# Side-chain changes in a minibinder against a Burkholderiales DUF4166 protein

Target, a DUF4166 domain-containing protein from Burkholderiales (possibly one domain of it): MRPPSLYETVLGARYAELAPAVQTFHCLTGAVTLHGEVETEPPATHLARVLAWCIRTPRAPTRGPIRITLNTAGTEEIWTRQFPRHTMRSTLSLHRGYLTERLGAVRLFFSLEANHAVLRMRLEGLRFLGIPCPAWLRPAVLAEESGDGDRFHFNVRASLPLLGVVAAYRGYLDLTTMERE

Starting design, a 65-residue minibinder: SKFEEFLEEFGRYGLSPVAEVVGTFAAQRLAEILDEKEEKKFFKELDKNAKNAKELLEFLLKFIQ

The predicted pose of the binder on its target:
């Protein structure tokens, strides 16, 4: 019997409600590489562009191939997202029932929900070097994952008050392209 | 330290609260990528090229491109 994934742990019984492609994707173990297509949107403002640089998210508008490498090591998942002109690396883990994502000096805390087979990630908190983000600066985050046959779809958009969009990308991974190490 | 020095420079320009938050993130990123020699050069060029908030932002945008 395999240990549950981070997503299975956070969602519990609701995990089975997700689209099959989403369930398959988040149950992958070991070192796995997947390929697909992605579209990225540039930051909305000059300040947002500086922030994107600081947190190492894509700054260029691109459309093209994406390669995602997942490496599951104990209680952590290391995600390496290779966009056409940028590589974004983050580390996912659990903290007090939240799915956490560390991206540079930023740590994001997500709750997860399943809604009509779609995985929705809700930003519950954000810390910069351990300092909580004040409520008036709270990001608006759209983070959804869905399935369409063998395609795992993702749609991410993060914006901040007064700065506009800071990070936005959407696309899919084709589960039939899976390579294991 | 480097983080505090960069925050002091941002404070000199009287930036909005949003810009000050972005400056805090920028200070951390600079501390991650610059050694002491590069940091001195960065602040020397900043003082030379930026006299207000707009010019500070323009300097940063050129630096990070």
């Amino acid at each position: 019997m395999r240990p549950p994934s981070l997503y299975e742990t956070v969602l519990g019984a609701r995990y089975a409600e997700l689209a099959p492609a989403v369930q398959t994707f988040h149950c992958l173990t070991g070192a796995v590489t997947l390929h697909g297509e992605v579209e990225t949107e540039p930051p909305a403002t000059h300040l947002a562009r500086v922030l994107a640089w600081c947190i190492r998210t894509p700054r260029a508008p691109t459309r093209g191939p994406i390669r995602i490498t997942l490496n599951t090591a104990g209680t952590e998942e290391i995600w390496t997202r290779q966009f056409p002109r940028h590589t974004m690396r983050s580390t996912l883990s659990l903290h007090r029932g939240y799915l956490t994502e560390r991206l540079g000096a930023v740590r994001l805390f997500f709750s997860l929900e399943a809604n009509h087979a779609v995985l929705r990630m809700r930003l519950e908190g954000l810390r910069f070097l351990g300092i909580p983000c004040p409520a008036w600066l709270r990001p608006a985050v759209l983070a959804e994952e869905s399935g369409d046959g063998d395609r795992f779809h993702f749609n991410v958009r993060a914006s901040l008050p007064l700065l506009g969009v800071v990070a936005a990308y959407r696309g899919y991974l084709d589960l039939t392209t899976m390579e294991r190490e | 330290s480097k983080f505090e020095e960069f925050l002091e420079e941002f404070g000199r320009y009287g930036l909005s609260p949003v810009a000050e938050v972005v400056g805090t993130f920028a200070a951390q990123r600079l501390a991650e990528i610059l050694d002491e020699k590069e940091e001195k050069k960065f602040f020397k060029e900043l003082d030379k090229n930026a006299k207000n908030a707009k010019e500070l932002l323009e300097f940063l945008l050129k630096f990070i491109q």

The site on the target was largely hydrophobic. It comprised a helical stretch (H46, L47, R49, V50, L51, W53, C54, I55), strand residues V106, F128 and L163, and loop residues including R56, R59, L129, W136, L137 and L162. The starting binder met it through helices 2 and 4.

All structures and outcomes described here came from computation, and none was measured in an experiment. Each trial was compared with the parent, meaning the best design up to that point.

## The central pocket and helix 4

Trial 1 combined F25R and Q28H, and predicted affinity was lower. Binder F25 had sat in a pocket formed by target L51, C54, I55, V106 and F128, while binder Q28 lay against target L129. The variant could not be placed reliably. Burying a charged arginine in that pocket would probably be costly, although the two changes were not separated.

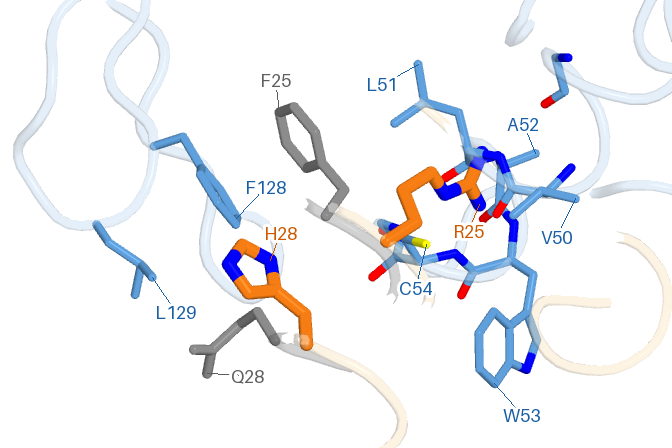
F25R and Q28H laid onto the parent's pose near target L51, C54, I55, F128 and L129, with old side chains in gray, new ones in orange and target residues in blue. In every panel, a dashed line is a polar contact in that particular model; a bond that most other predictions lack is treated as absent in the text.

In trial 2, I64Y was predicted to be harmful. The isoleucine had rested on target V50 and W53, and its backbone had formed a hydrogen bond with target R59. With tyrosine, the binding arrangement was uncertain. A large aromatic ring may fit poorly where a compact, branched side chain had been.

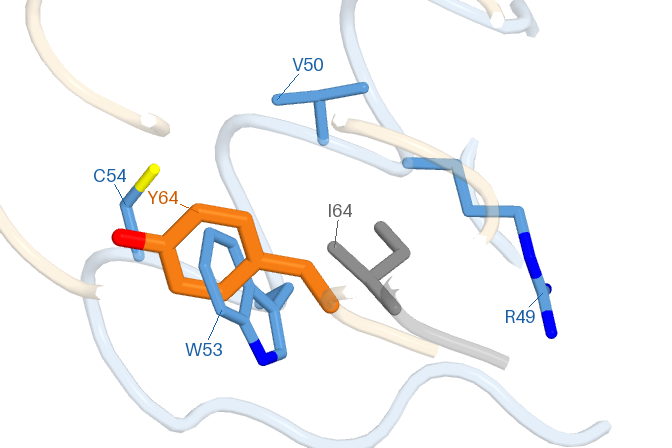
I64Y overlaid on the parent's pose beside target R49, V50 and W53.

Trial 3, L61S, gave a predicted loss. The leucine had covered target H46, R49 and V50, and no dependable pose emerged with serine. Such a short, polar side chain would presumably leave much of that surface uncovered.

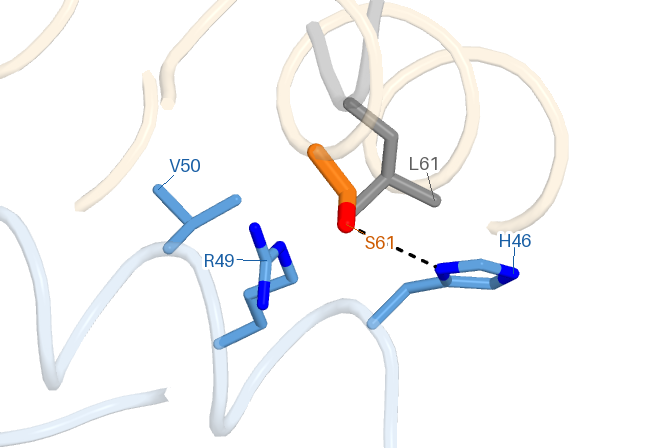
L61S with target H46, R49 and V50.

The F25Y variant of trial 4 was expected to be a weaker binder. Its position on the target was unresolved. Tyrosine differs from phenylalanine by only a hydroxyl, which may have lacked room or a hydrogen-bond partner in the pocket around target I55 and V106.

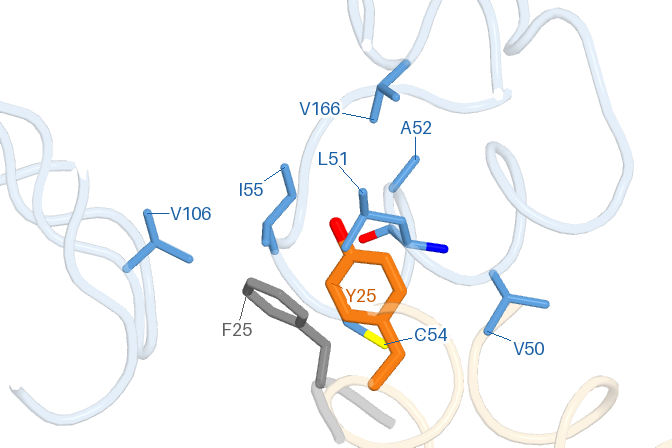
F25Y superimposed on the parent's pose among target L51, C54, I55 and V106.

Trial 5 made the change L57A, and predicted affinity was much higher. The leucine had leaned on target H46 and L47, whereas the alanine kept no consistent contact with the target. The contacts did not explain the result, though alanine's preference for helices or a small shift in helix 4 might have contributed. This variant became the parent.

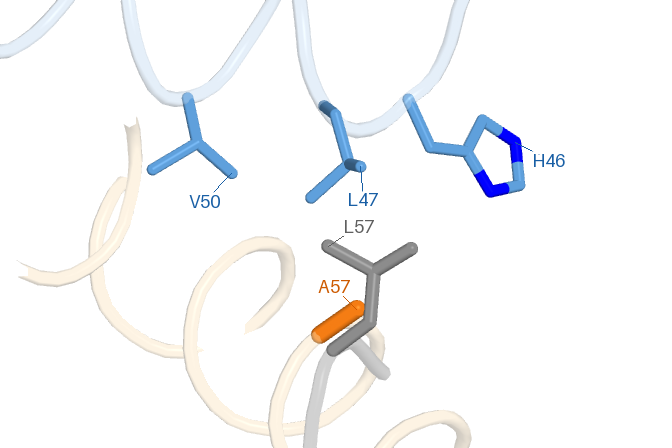
L57A next to target H46, L47 and V50.

In trial 6, F25M produced a large predicted loss. The phenylalanine's snug seat in the pocket gave way to an uncertain pose. Methionine is also hydrophobic, so the result suggested that the pocket was sensitive to shape as well as polarity.

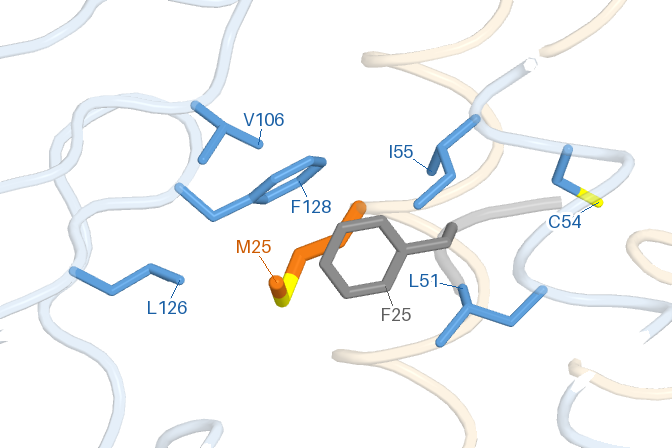
F25M with target L51, C54, I55, V106 and F128.

## Along helix 2

With A19E, in trial 7, the design was expected to be a much stronger binder. Both alanine and glutamate only grazed target L47, and no new salt bridge appeared, so the contacts offered no clear reason. A charged side chain can suit a rim position where its tip stays in water. A19E was carried forward alongside L57A.

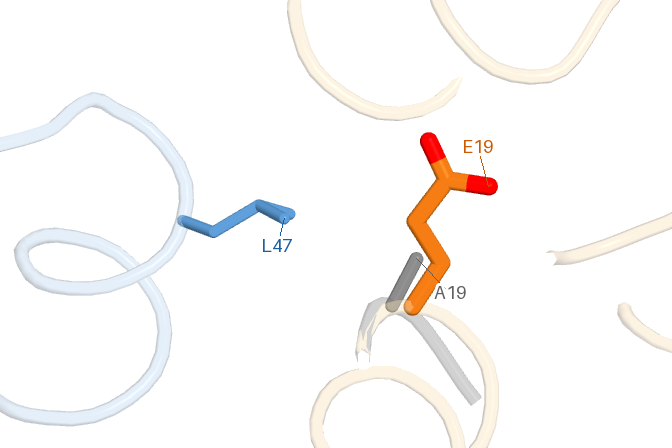
A19E beside target L47.

Trial 8 paired F25M with Q28N, which lowered predicted affinity. The methionine reached target L51, C54 and F128 but missed I55 and V106. The shorter asparagine kept target F128 and L129 and lost A105. Elsewhere, binder V18 picked up target W136, and binder V22 parted from target L163. Thinner packing probably mattered, but this trial alone could not divide the effect between the changes.

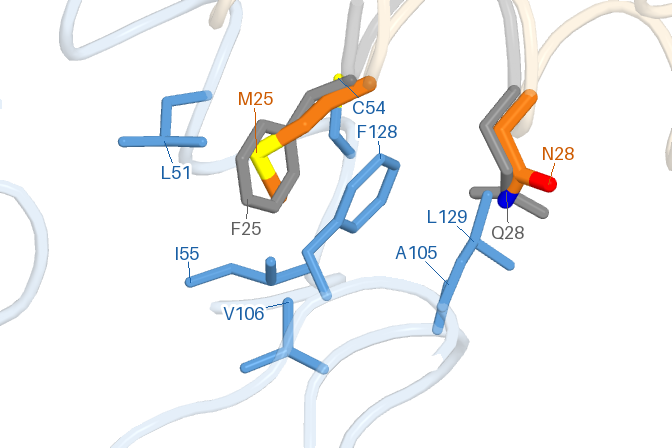
F25M and Q28N near target L51, C54, I55, A105, V106, F128 and L129.

R29E, in trial 9, was predicted to be very harmful. The arginine had packed against target W53, C54 and R56, despite sharing a positive charge with R56. Glutamate kept W53 and C54 and replaced the packing on R56 with a salt bridge, while binder Q28 lost target A105 and F128. The long arginine side chain was apparently worth more here than matching opposite charges.

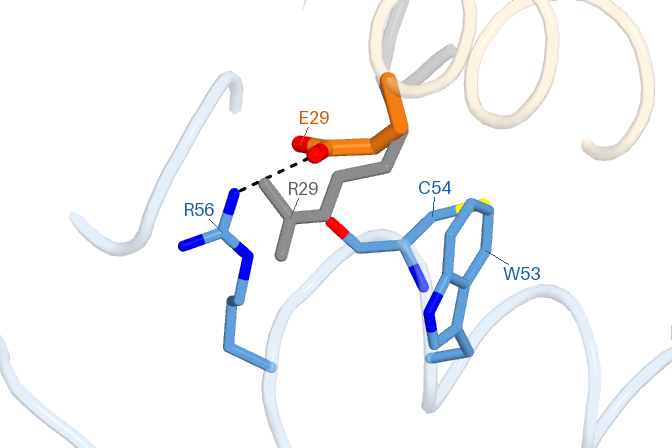
R29E facing target W53, C54 and R56.

Trial 10 tested F25M alone on the parent carrying E19, and predicted affinity was much lower. The methionine again missed target I55 and V106. Binder V22 also lost target L163, and binder Q28 lost target F128. A flexible chain seemed unable to fill the pocket as the flat ring had. The predicted loss was larger than in trial 8, so Q28N was unlikely to have caused that earlier decline.

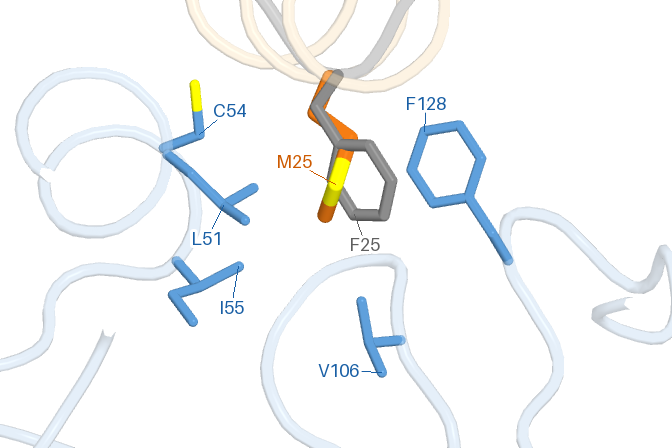
F25M among target L51, C54, I55, V106 and F128.

In trial 11, R29F led to a large predicted loss. The arginine had lain along target W53, C54 and R56, but the phenylalanine variant had no trustworthy placement. An aromatic ring can in principle stack on tryptophan or arginine, yet this position may have needed a longer, more flexible side chain.

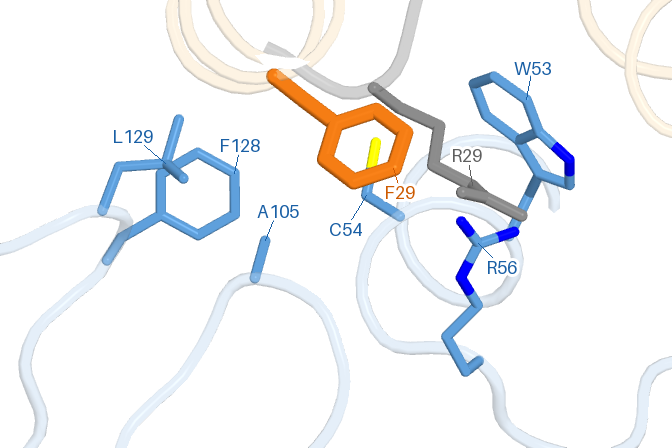
R29F with target W53, C54 and R56.

## Helix 4 against the target's helical stretch

The I64F variant of trial 12 was expected to be a much weaker binder. Like the isoleucine in this parent, the phenylalanine contacted target W53. Binder E19 settled onto target L47, but binder L60 came away from target V50. The ring may have displaced the end of helix 4, which would also fit the result with tyrosine.

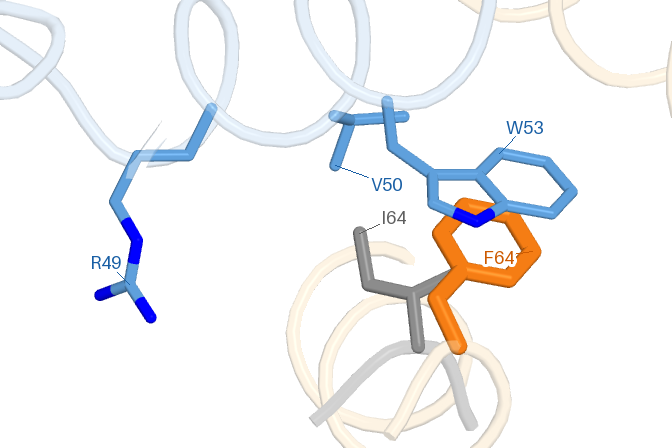
I64F near target R49, V50 and W53.

Trial 13 combined A57L and L60F, for a predicted gain. The alanine had only brushed target L47, while the restored leucine packed on target H46. F60 rested on target V50, as L60 had. Binder E19 gained packing on target L47, binder V21 on target W136, and binder I64 on target R49. Binder E32 lost its salt bridge to target R56, and binder L61 lost target V50.

The larger side chains may have reseated the binder, but neither change could be credited alone. Because removing L57 had been predicted to be helpful in trial 5, the best residue there probably depended on its surroundings. Both changes entered the parent.

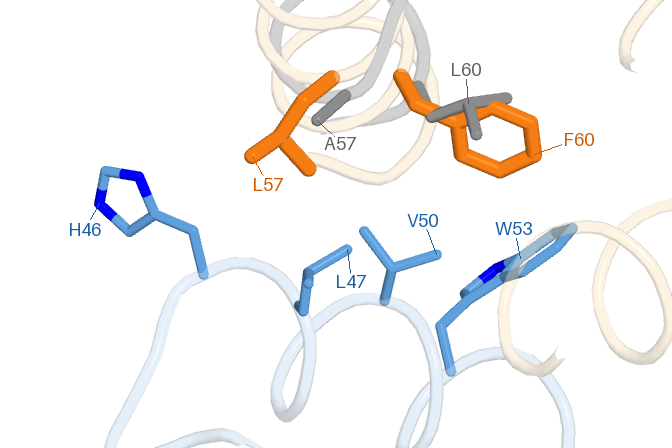
A57L and L60F alongside target H46, L47, V50 and W53.

## Helices 1 and 2

In trial 14, F3L and R29Q together gave lower predicted affinity. Binder F3, in helix 1, had touched target L129, and leucine did not hold that contact. Glutamine kept target W53 and C54 but lost R56, and binder Q28 slipped off target F128. Either change could have been responsible, although the result agreed with the other replacements of R29.

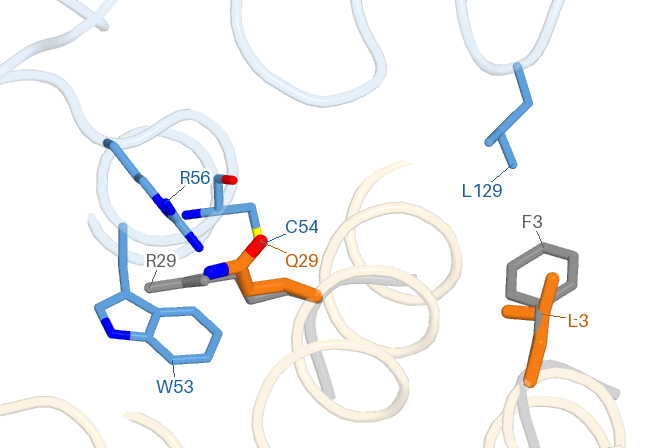
F3L and R29Q with target W53, C54, R56 and L129.

V18L, in trial 15, was predicted to be harmless, leaving affinity about the same. Leucine and valine both packed on target L162 and L163. The salt bridge between binder E32 and target R56 returned, while binder P17 lost target W136 and binder V22 lost target L163. The position seemed to accept either aliphatic side chain, and the parent kept valine.

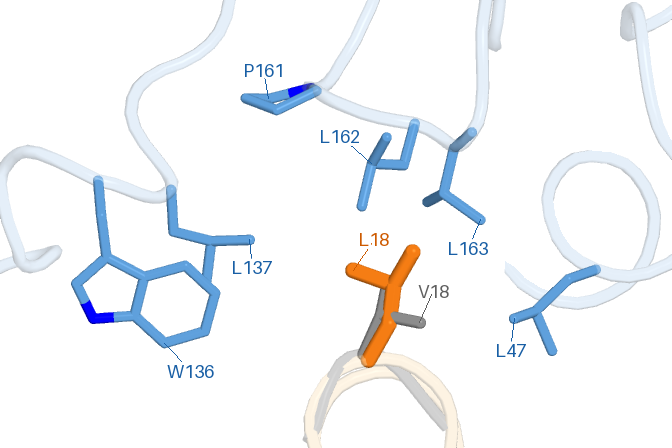
V18L near target W136, L162 and L163.

Trial 16 introduced A26R, and predicted affinity fell sharply. The alanine had made only glancing contact with target C54, and the arginine variant could not be positioned with confidence. There was probably too little room for a long, charged side chain facing the target's helix.

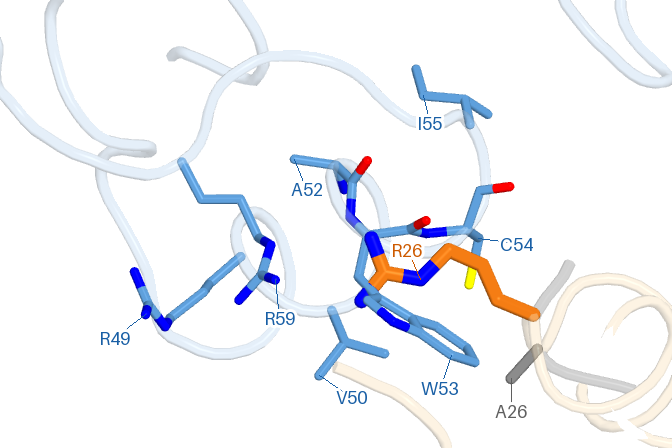
A26R laid onto the parent's pose against target V50, W53, C54 and I55.

## The complex as a whole

The best design was the variant from trial 13: SKFEEFLEEFGRYGLSPVEEVVGTFAAQRLAEILDEKEEKKFFKELDKNAKNAKELLEFFLKFIQ

It differed from the start only by A19E and L60F, since position 57 had returned to leucine. It was expected to be a much stronger binder than the starting design, and its interface was modelled with confidence.

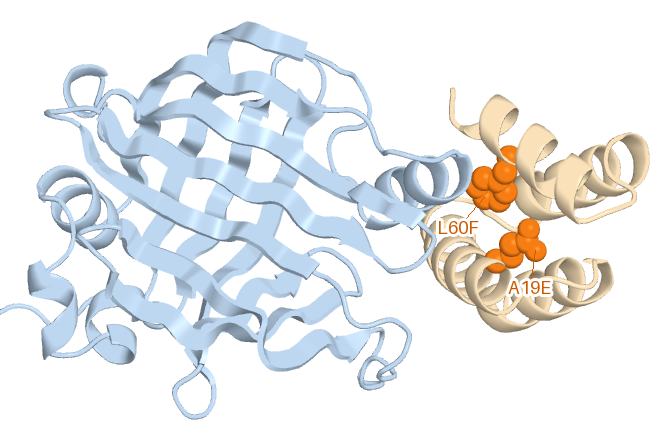
The final complex, with the target in pale blue, the binder in pale orange and the side chains that differ from the start as orange spheres.

## What the target asks of a binder

The predictions favored phenylalanine at binder position 25, filling the pocket of target L51, C54, I55, V106 and F128. They also favored arginine at 29, lying across target W53, C54 and R56, and a small residue at 26. Position 18 accepted valine or leucine against target L162 and L163, and glutamate was preferred to alanine at 19. Binder V21, V22, T24, L30, I33 and F63 supplied further packing but were not varied.

On helix 4, the predictions favored leucine at 61 and isoleucine at 64, covering the region from target H46 to W53. Phenylalanine at 60 was favored together with leucine at 57, whereas alanine at 57 had been preferred in the starting design.

The changes to avoid, according to the predictions, were polar or flexible replacements at 25, arginine at 26, serine at 61 and aromatic rings at 29 or 64. Trading R29 for a salt bridge to target R56 was also disfavored, suggesting that close fit counted for more at this site than charge pairing.